Mutating a minibinder against a fibronectin type-III domain of collagen VII

The target is a fibronectin type-III domain of the human collagen alpha-1(VII) chain: PVTDLQATELPGQRVRVSWSPVPGATQYRIIVRSTQGVERTLVLPGSQTAFDLDDVQAGLSYTVRVSARVGPREGSASVLTVRREPET

The starting design is a 91-residue minibinder: SEYEEDLENAGNLAEDIYLYLFGKDVGMPKDEMYKNQKADAKEILGDQFTEKIFEAVIEAAKKEYEKTGSKAKSEKVAMDRLKAAIDKKHN

Computed backbone of the complex, before any changes:
Amino acid sequence: PVTDLQATELPGQRVRVSWSPVPGATQYRIIVRSTQGVERTLVLPGSQTAFDLDDVQAGLSYTVRVSARVGPREGSASVLTVRREPET
Amino acid sequence: SEYEEDLENAGNLAEDIYLYLFGKDVGMPKDEMYKNQKADAKEILGDQFTEKIFEAVIEAAKKEYEKTGSKAKSEKVAMDRLKAAIDKKHN
Repeated sequence: PVTDLQATELPGQRVRVSWSPVPGATQYRIIVRSTQGVERTLVLPGSQTAFDLDDVQAGLSYTVRVSARVGPREGSASVLTVRREPET
Repeated sequence: SEYEEDLENAGNLAEDIYLYLFGKDVGMPKDEMYKNQKADAKEILGDQFTEKIFEAVIEAAKKEYEKTGSKAKSEKVAMDRLKAAIDKKHN
């Protein structure tokens, strides 16, 4: 399983999601789902342990699921909830 | 079991092949995806692997999606071909 999965707010309605490298990973599979049910799937090379989530709307929650692939094997997913605070 | 692991891994490969063929918003170059998927197929199929079988899996998935517009059917066709080879591997 992926460890140290975390989010850092970025300017411009973006959030950086990052995690610790998994030894031997050949790719990472990312599933992003909003509270509105829209689902996006990304595939990242095993050398990449972060990505930027664009268009993060304030007040909405996003579930980010990350799993590593070591060859054809998929490890257990780690899940992070991302929510950007509404501006006042 | 090794057989069940091969089946699970084949399902993962079928999903990856769909993304290679039709994926939007992927974060990996297509040639890297192809190389990874070929290596995965070699590991799953073992002595049953040939490049012709791997290419046939991809072509079948491509044609099924072009025919039906269905992701599920595309993945199923890829899985069915992989399973046939896996069954021979474990026979």

The site spans strand residues of the target, including Q27, R29, R40 through P45 and R69, and the loop from G71 to E74. All structures here are computed, and each verdict on binding is a prediction drawn from a modeled interface, with nothing measured. Target residues are always marked as such; the rest belong to the binder.

At the start, helix 1 supplies salt bridges from E15 to target R29 and from D16 to target R69, and D16 also hydrogen-bonds to target Q27. In the following loop, G27 and M28 pair their backbones with that of target V43. N9 and N12 of helix 1 join D40, E43 and I44 of helix 2 around target P72. Each variant is made from, and compared with, the working design, meaning the best one so far.

1. E15D with L19F is predicted to strengthen binding. Both lie in helix 1. E15 pairs only with target R29, whereas the shorter D15 also engages target R69. L19 just grazes target T41 and V43, while the phenylalanine ring lies against them and target R29. Nearby, D25 gains contact with target L42 and a backbone hydrogen bond to target V43, though D16 loses its bond to target Q27. Better charge pairing and fuller coverage of the strand surface could each contribute. Both mutations enter the working design.

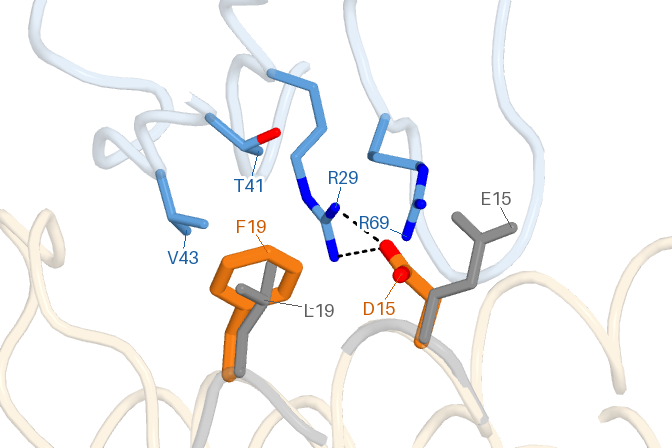
L19F and E15D near target R29, T41, V43 and R69, with old side chains gray, new ones orange and target residues blue. Throughout, dashed lines are the polar contacts of just the one model drawn; the text counts only contacts that most of the models share.

2. D25R with V26T, both in the loop, is predicted to weaken binding. D25 forms a salt bridge with target R40, touches target L42 and bonds to the backbone of target V43. R25 gives these up and sets a positive charge beside target R40, while D15 loses its bridge to target R69. T26 still meets target V43, much as valine does. Charge repulsion is the likelier cause, although the mutations are not tested apart. Neither is kept.

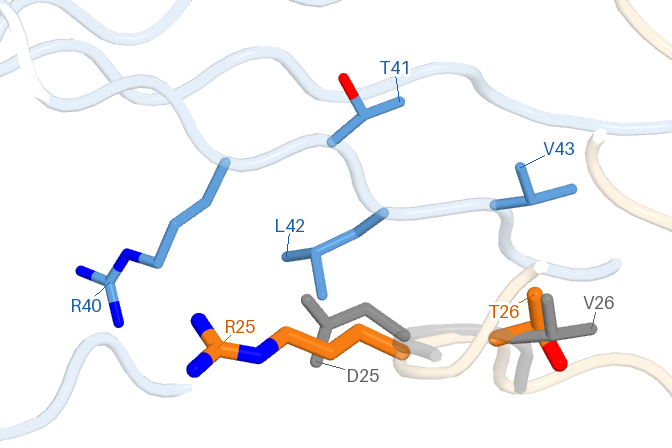
D25R and V26T beside target R40, T41, L42 and V43.

3. N9W plus V26W is predicted to weaken binding sharply. In the working design, N9 of helix 1 rests on target P72 and V26 rests on target V43. The variant cannot be placed reliably on the target, so there are no new contacts to read. Tryptophan may be too bulky at either position, or at both. The working design stands.

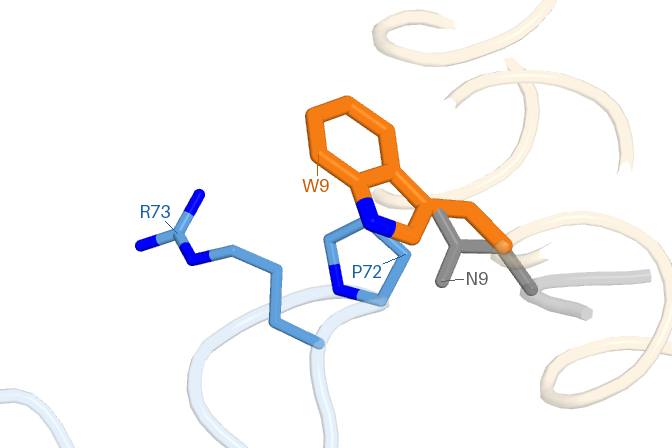
N9W with target P72 and R73.

4. N12A alone brings a large predicted weakening of binding. From helix 1, N12 leans against target R69 and hydrogen-bonds to the backbone of target P72. Alanine has no amide to make that bond and hardly reaches either residue. Since nothing else is mutated, the loss belongs to this side chain, which probably fixes the helix against the target loop. N12 stays.

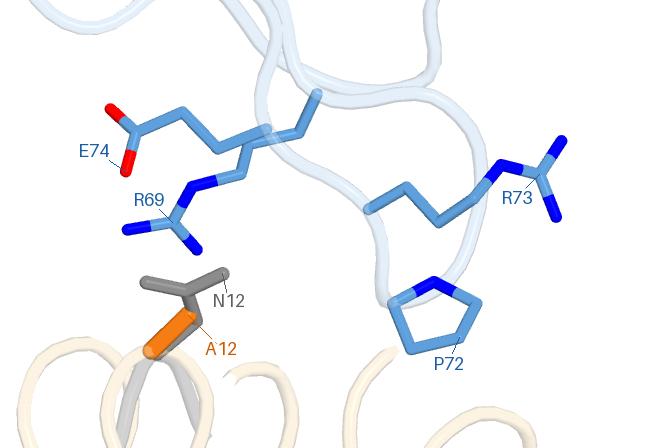
N12A among target R69, P72, R73 and E74.

5. D40E, in helix 2, leaves predicted binding essentially unchanged. Either acid sits against target G71 and P72, so the extra methylene seems to find nothing new. The hydrogen bond from D16 to target Q27 returns without evident benefit. The mutation is not carried forward.

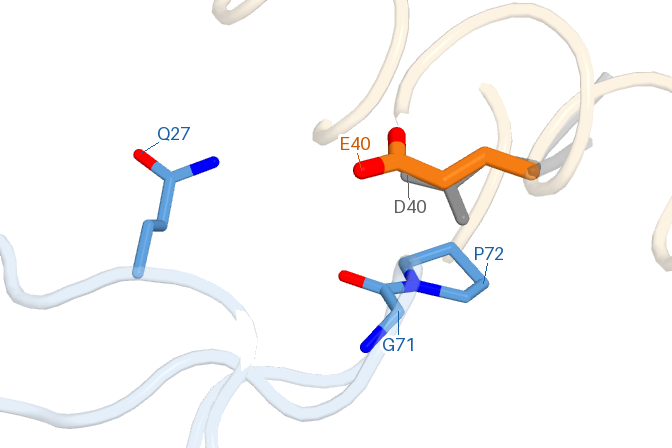
D40E with target Q27, G71 and P72.

6. Combining D15Q with V26F is predicted to weaken binding greatly. Neutral Q15 cannot reproduce the salt bridges from D15 to target R29 and R69, and only brushes those arginines and target E74. F26 is larger than valine yet makes less contact with target V43, and D25 loses its backbone bond there. Both the missing charge and a displaced loop are plausible causes. The pair is dropped.

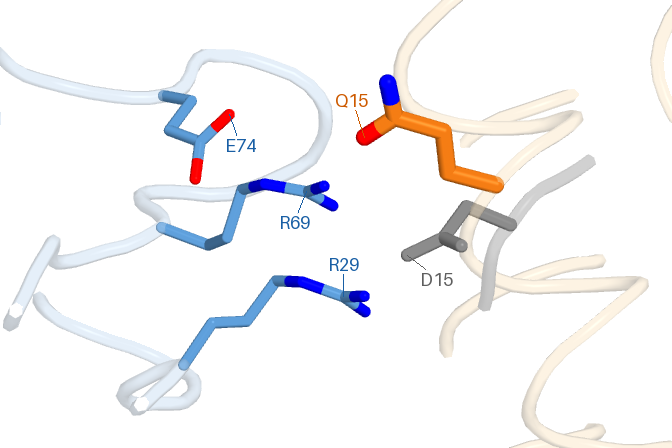
D15Q near target R29, R69 and E74.

7. N9F is predicted to strengthen binding. Where asparagine touches target P72, phenylalanine also reaches target R73. An aromatic face suits both a proline ring and the long arginine side chain, which probably explains the gain. E43 loses a salt bridge to target R73, and D16 regains its bond to target Q27. The result also shows that position 9 accepts a ring, so the trouble in variant 3 may lie with V26W or with the greater size of tryptophan. F9 joins the working design.

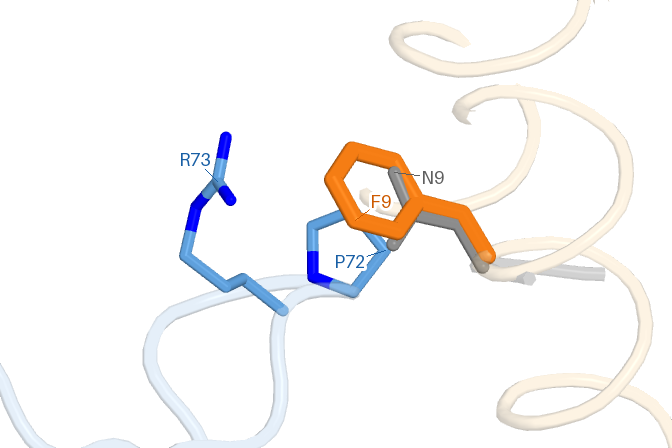
N9F beside target P72 and R73.

8. With D15Q and V26Y, binding is predicted to weaken considerably. Q15 touches and hydrogen-bonds to target R29, but the salt bridges to target R29 and R69 are gone. Y26 leaves target V43 and finds no lasting partner. As in variant 6, removing the acid coincides with putting a ring in the loop, so their effects cannot be separated. The working design keeps D15 and V26.

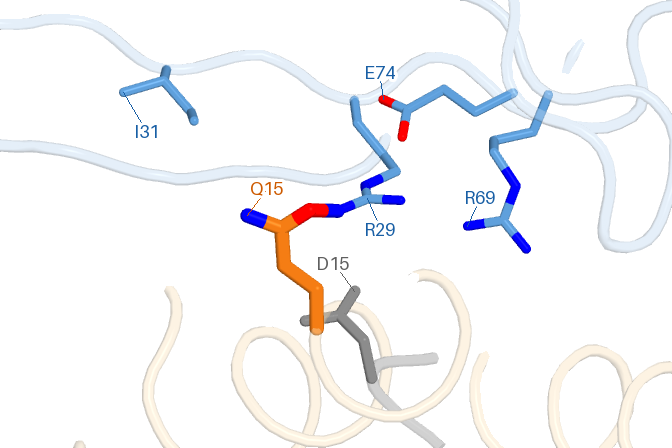
D15Q with target R29, I31, R69 and E74.

9. E5A together with D15H is predicted to weaken binding by a wide margin. E5, early in helix 1, makes only glancing contact with target R73, and A5 loses even that. H15 offers target R29 a hydrogen bond in place of the salt bridges of D15. M28 picks up contact with target Q27, evidently without compensating. With V26 intact this time, the result strengthens the inference that position 15 needs its negative charge, although E5A may contribute. Neither mutation is retained.

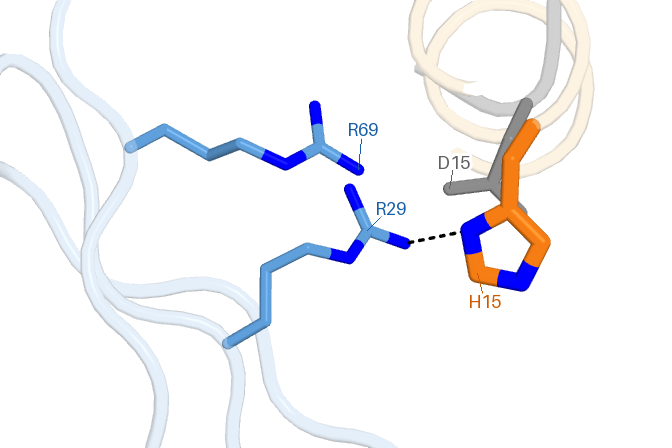
D15H facing target R29 and R69.

10. For E5I with D25K, the prediction is that binding weakens severely. No trustworthy bound arrangement emerges. The mutations remove the acid near target R73 and the acid paired with target R40. Lysine at 25 would be expected to repel target R40, echoing variant 2, but E5I could share the responsibility. Both are discarded.

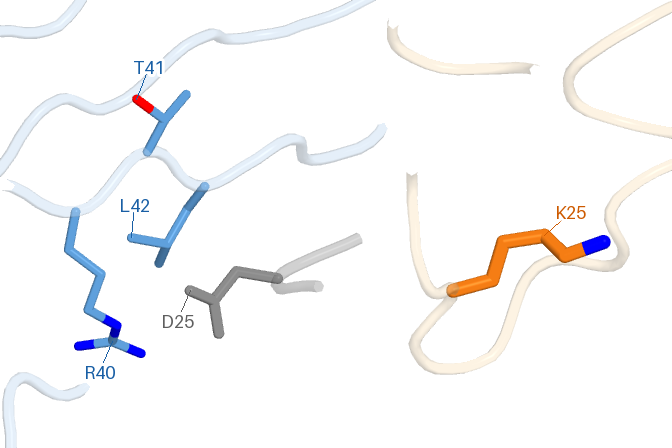
D25K near target R40, T41 and L42, with the variant laid onto the earlier design's pose.

11. F19Y with M28V is predicted neither to strengthen nor to weaken binding appreciably. F19 here contacts target T41 and V43, and Y19 covers these along with target R29. In the loop, M28 touches target P45, while V28 spreads over target V43, L44 and P45. The added contacts bring no clear gain, though an aromatic at 19 and a hydrophobic residue at 28 are preserved, which may be what matters. The working design is unchanged.

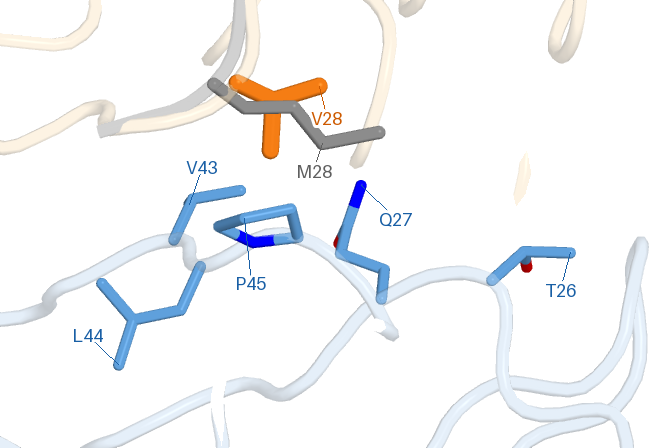
M28V with target T26, Q27, V43, L44 and P45.

12. G27Q and F49Y together are predicted to strengthen binding. Binder Q27 keeps the backbone hydrogen bond that glycine makes with target V43 and adds a side chain against target L44. Its neighbor M28 now extends to target Q27, V43 and L44. Loop position 49 has no persistent target contact as either phenylalanine or tyrosine. A closer fit of the loop around G27Q is thus the more natural explanation, though an indirect effect of F49Y is possible. Both go into the working design.

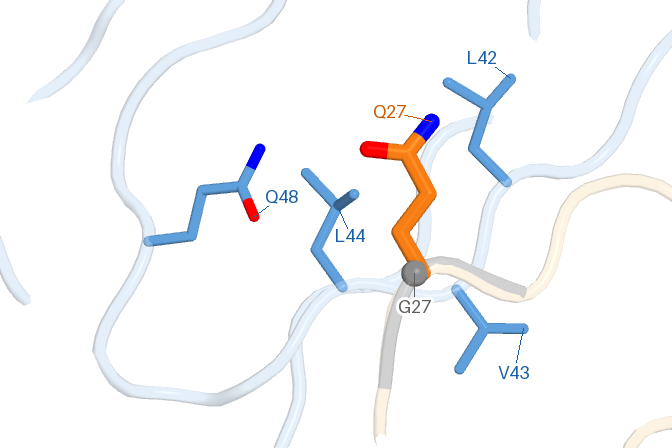
G27Q beside target L42, V43, L44 and Q48.

13. E32D with E43L, both in helix 2, is predicted to weaken binding drastically. Beforehand, E32 skims target P45 and E43 lies against target P72. The variant has no dependable position on the target. Leucine might seem a fair partner for proline, and the old contacts do not explain so large a loss, although E43L does remove a negative charge from an arginine-rich site. Neither change is adopted.

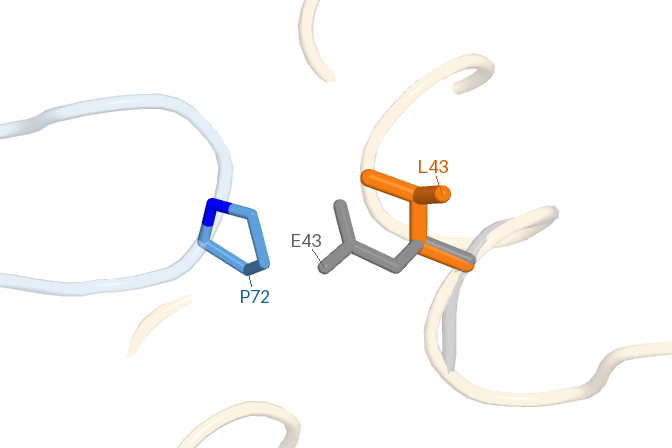
E43L next to target P72, with the variant laid onto the earlier design's pose.

14. A steep weakening of binding is predicted for E5D with M33K. In the current working design, E5 forms a salt bridge with target R73, and M33 of helix 2 lightly touches target Q27 and V43. The modeling yields no reliable complex. Aspartate may be too short for the bridge, or lysine may disturb the nonpolar surroundings of the methionine; both ideas are conjecture. E5 and M33 remain.

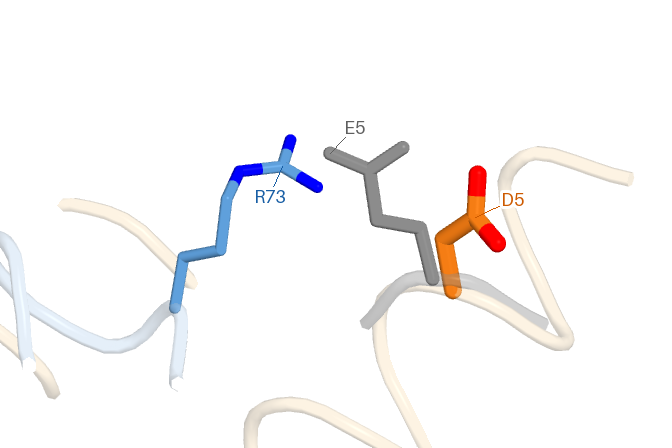
E5D near target R73, with the variant laid onto the earlier design's pose.

15. M28K with D40E is predicted to weaken binding heavily. M28 lies across target Q27, V43, L44 and P45, and D40 meets target G71 and P72, but the variant's placement is too uncertain to interpret. Because D40E alone makes little difference in variant 5, on an earlier working design, suspicion falls on M28K. A charged amine would be a poor match for this largely nonpolar patch. The pair is set aside.

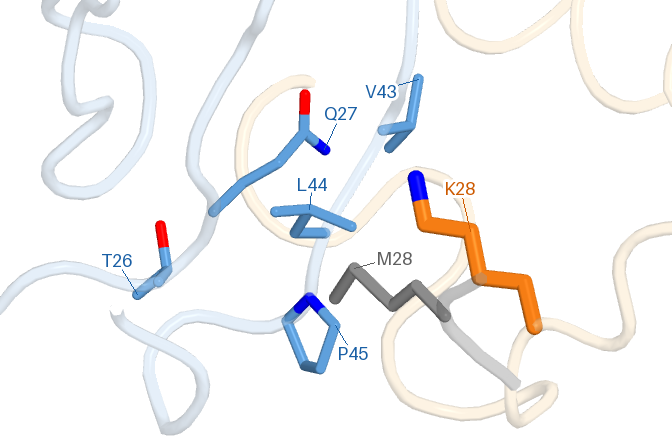
M28K with target T26, Q27, V43, L44 and P45, with the variant laid onto the earlier design's pose.

16. F9L with D16Q is predicted to weaken binding. L9 still touches target P72 and R73, but without an aromatic face. Q16 retains the hydrogen bond to target Q27 while giving up the salt bridge that D16 now makes with target R29. E43 recovers its bridge to target R73, which apparently does not make up the difference. Either mutation could account for the decline, and neither is kept.

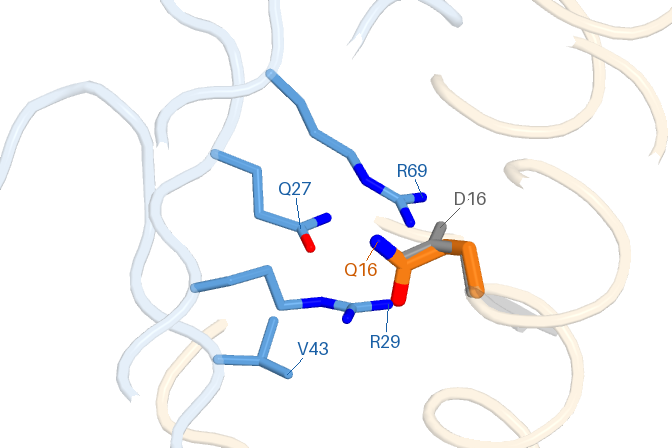
D16Q among target Q27, R29, V43 and R69.

The best design overall is variant 12, which carries N9F, E15D, L19F, G27Q and F49Y. Its interface is modeled with confidence, and its predicted binding is far stronger than that of the start: SEYEEDLEFAGNLADDIYFYLFGKDVQMPKDEMYKNQKADAKEILGDQYTEKIFEAVIEAAKKEYEKTGSKAKSEKVAMDRLKAAIDKKHN

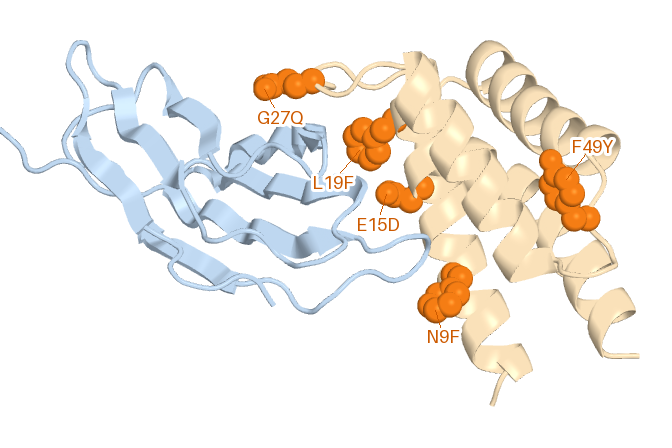
The whole final complex, with the target pale blue, the binder pale orange and side chains that differ from the start as orange spheres.

For this target, the predictions favor acids facing its arginines: D15 at target R29 and R69, D16 at target R29, D25 at target R40 and, more tentatively, E5 at target R73. They favor phenylalanine at 9 over target P72 and R73, an aromatic at 19 over target T41 and V43, and the N12 amide bonded to the target backbone. Along the target strand, they favor a loop that keeps its backbone bonds to target V43, with compact V26, glutamine at 27 against target L44 and a hydrophobic residue at 28. D40, E43 and I44 complete the surface around target P72, and either acid serves at 40.

The predictions argue against trimming N12, neutralizing 15 or 16, placing a positive charge at 25 or 28, and putting a large ring at 26. The evidence is most direct for N12 and F9, whose effects appear in single mutations; the other preferences are inferred from paired changes and their contacts.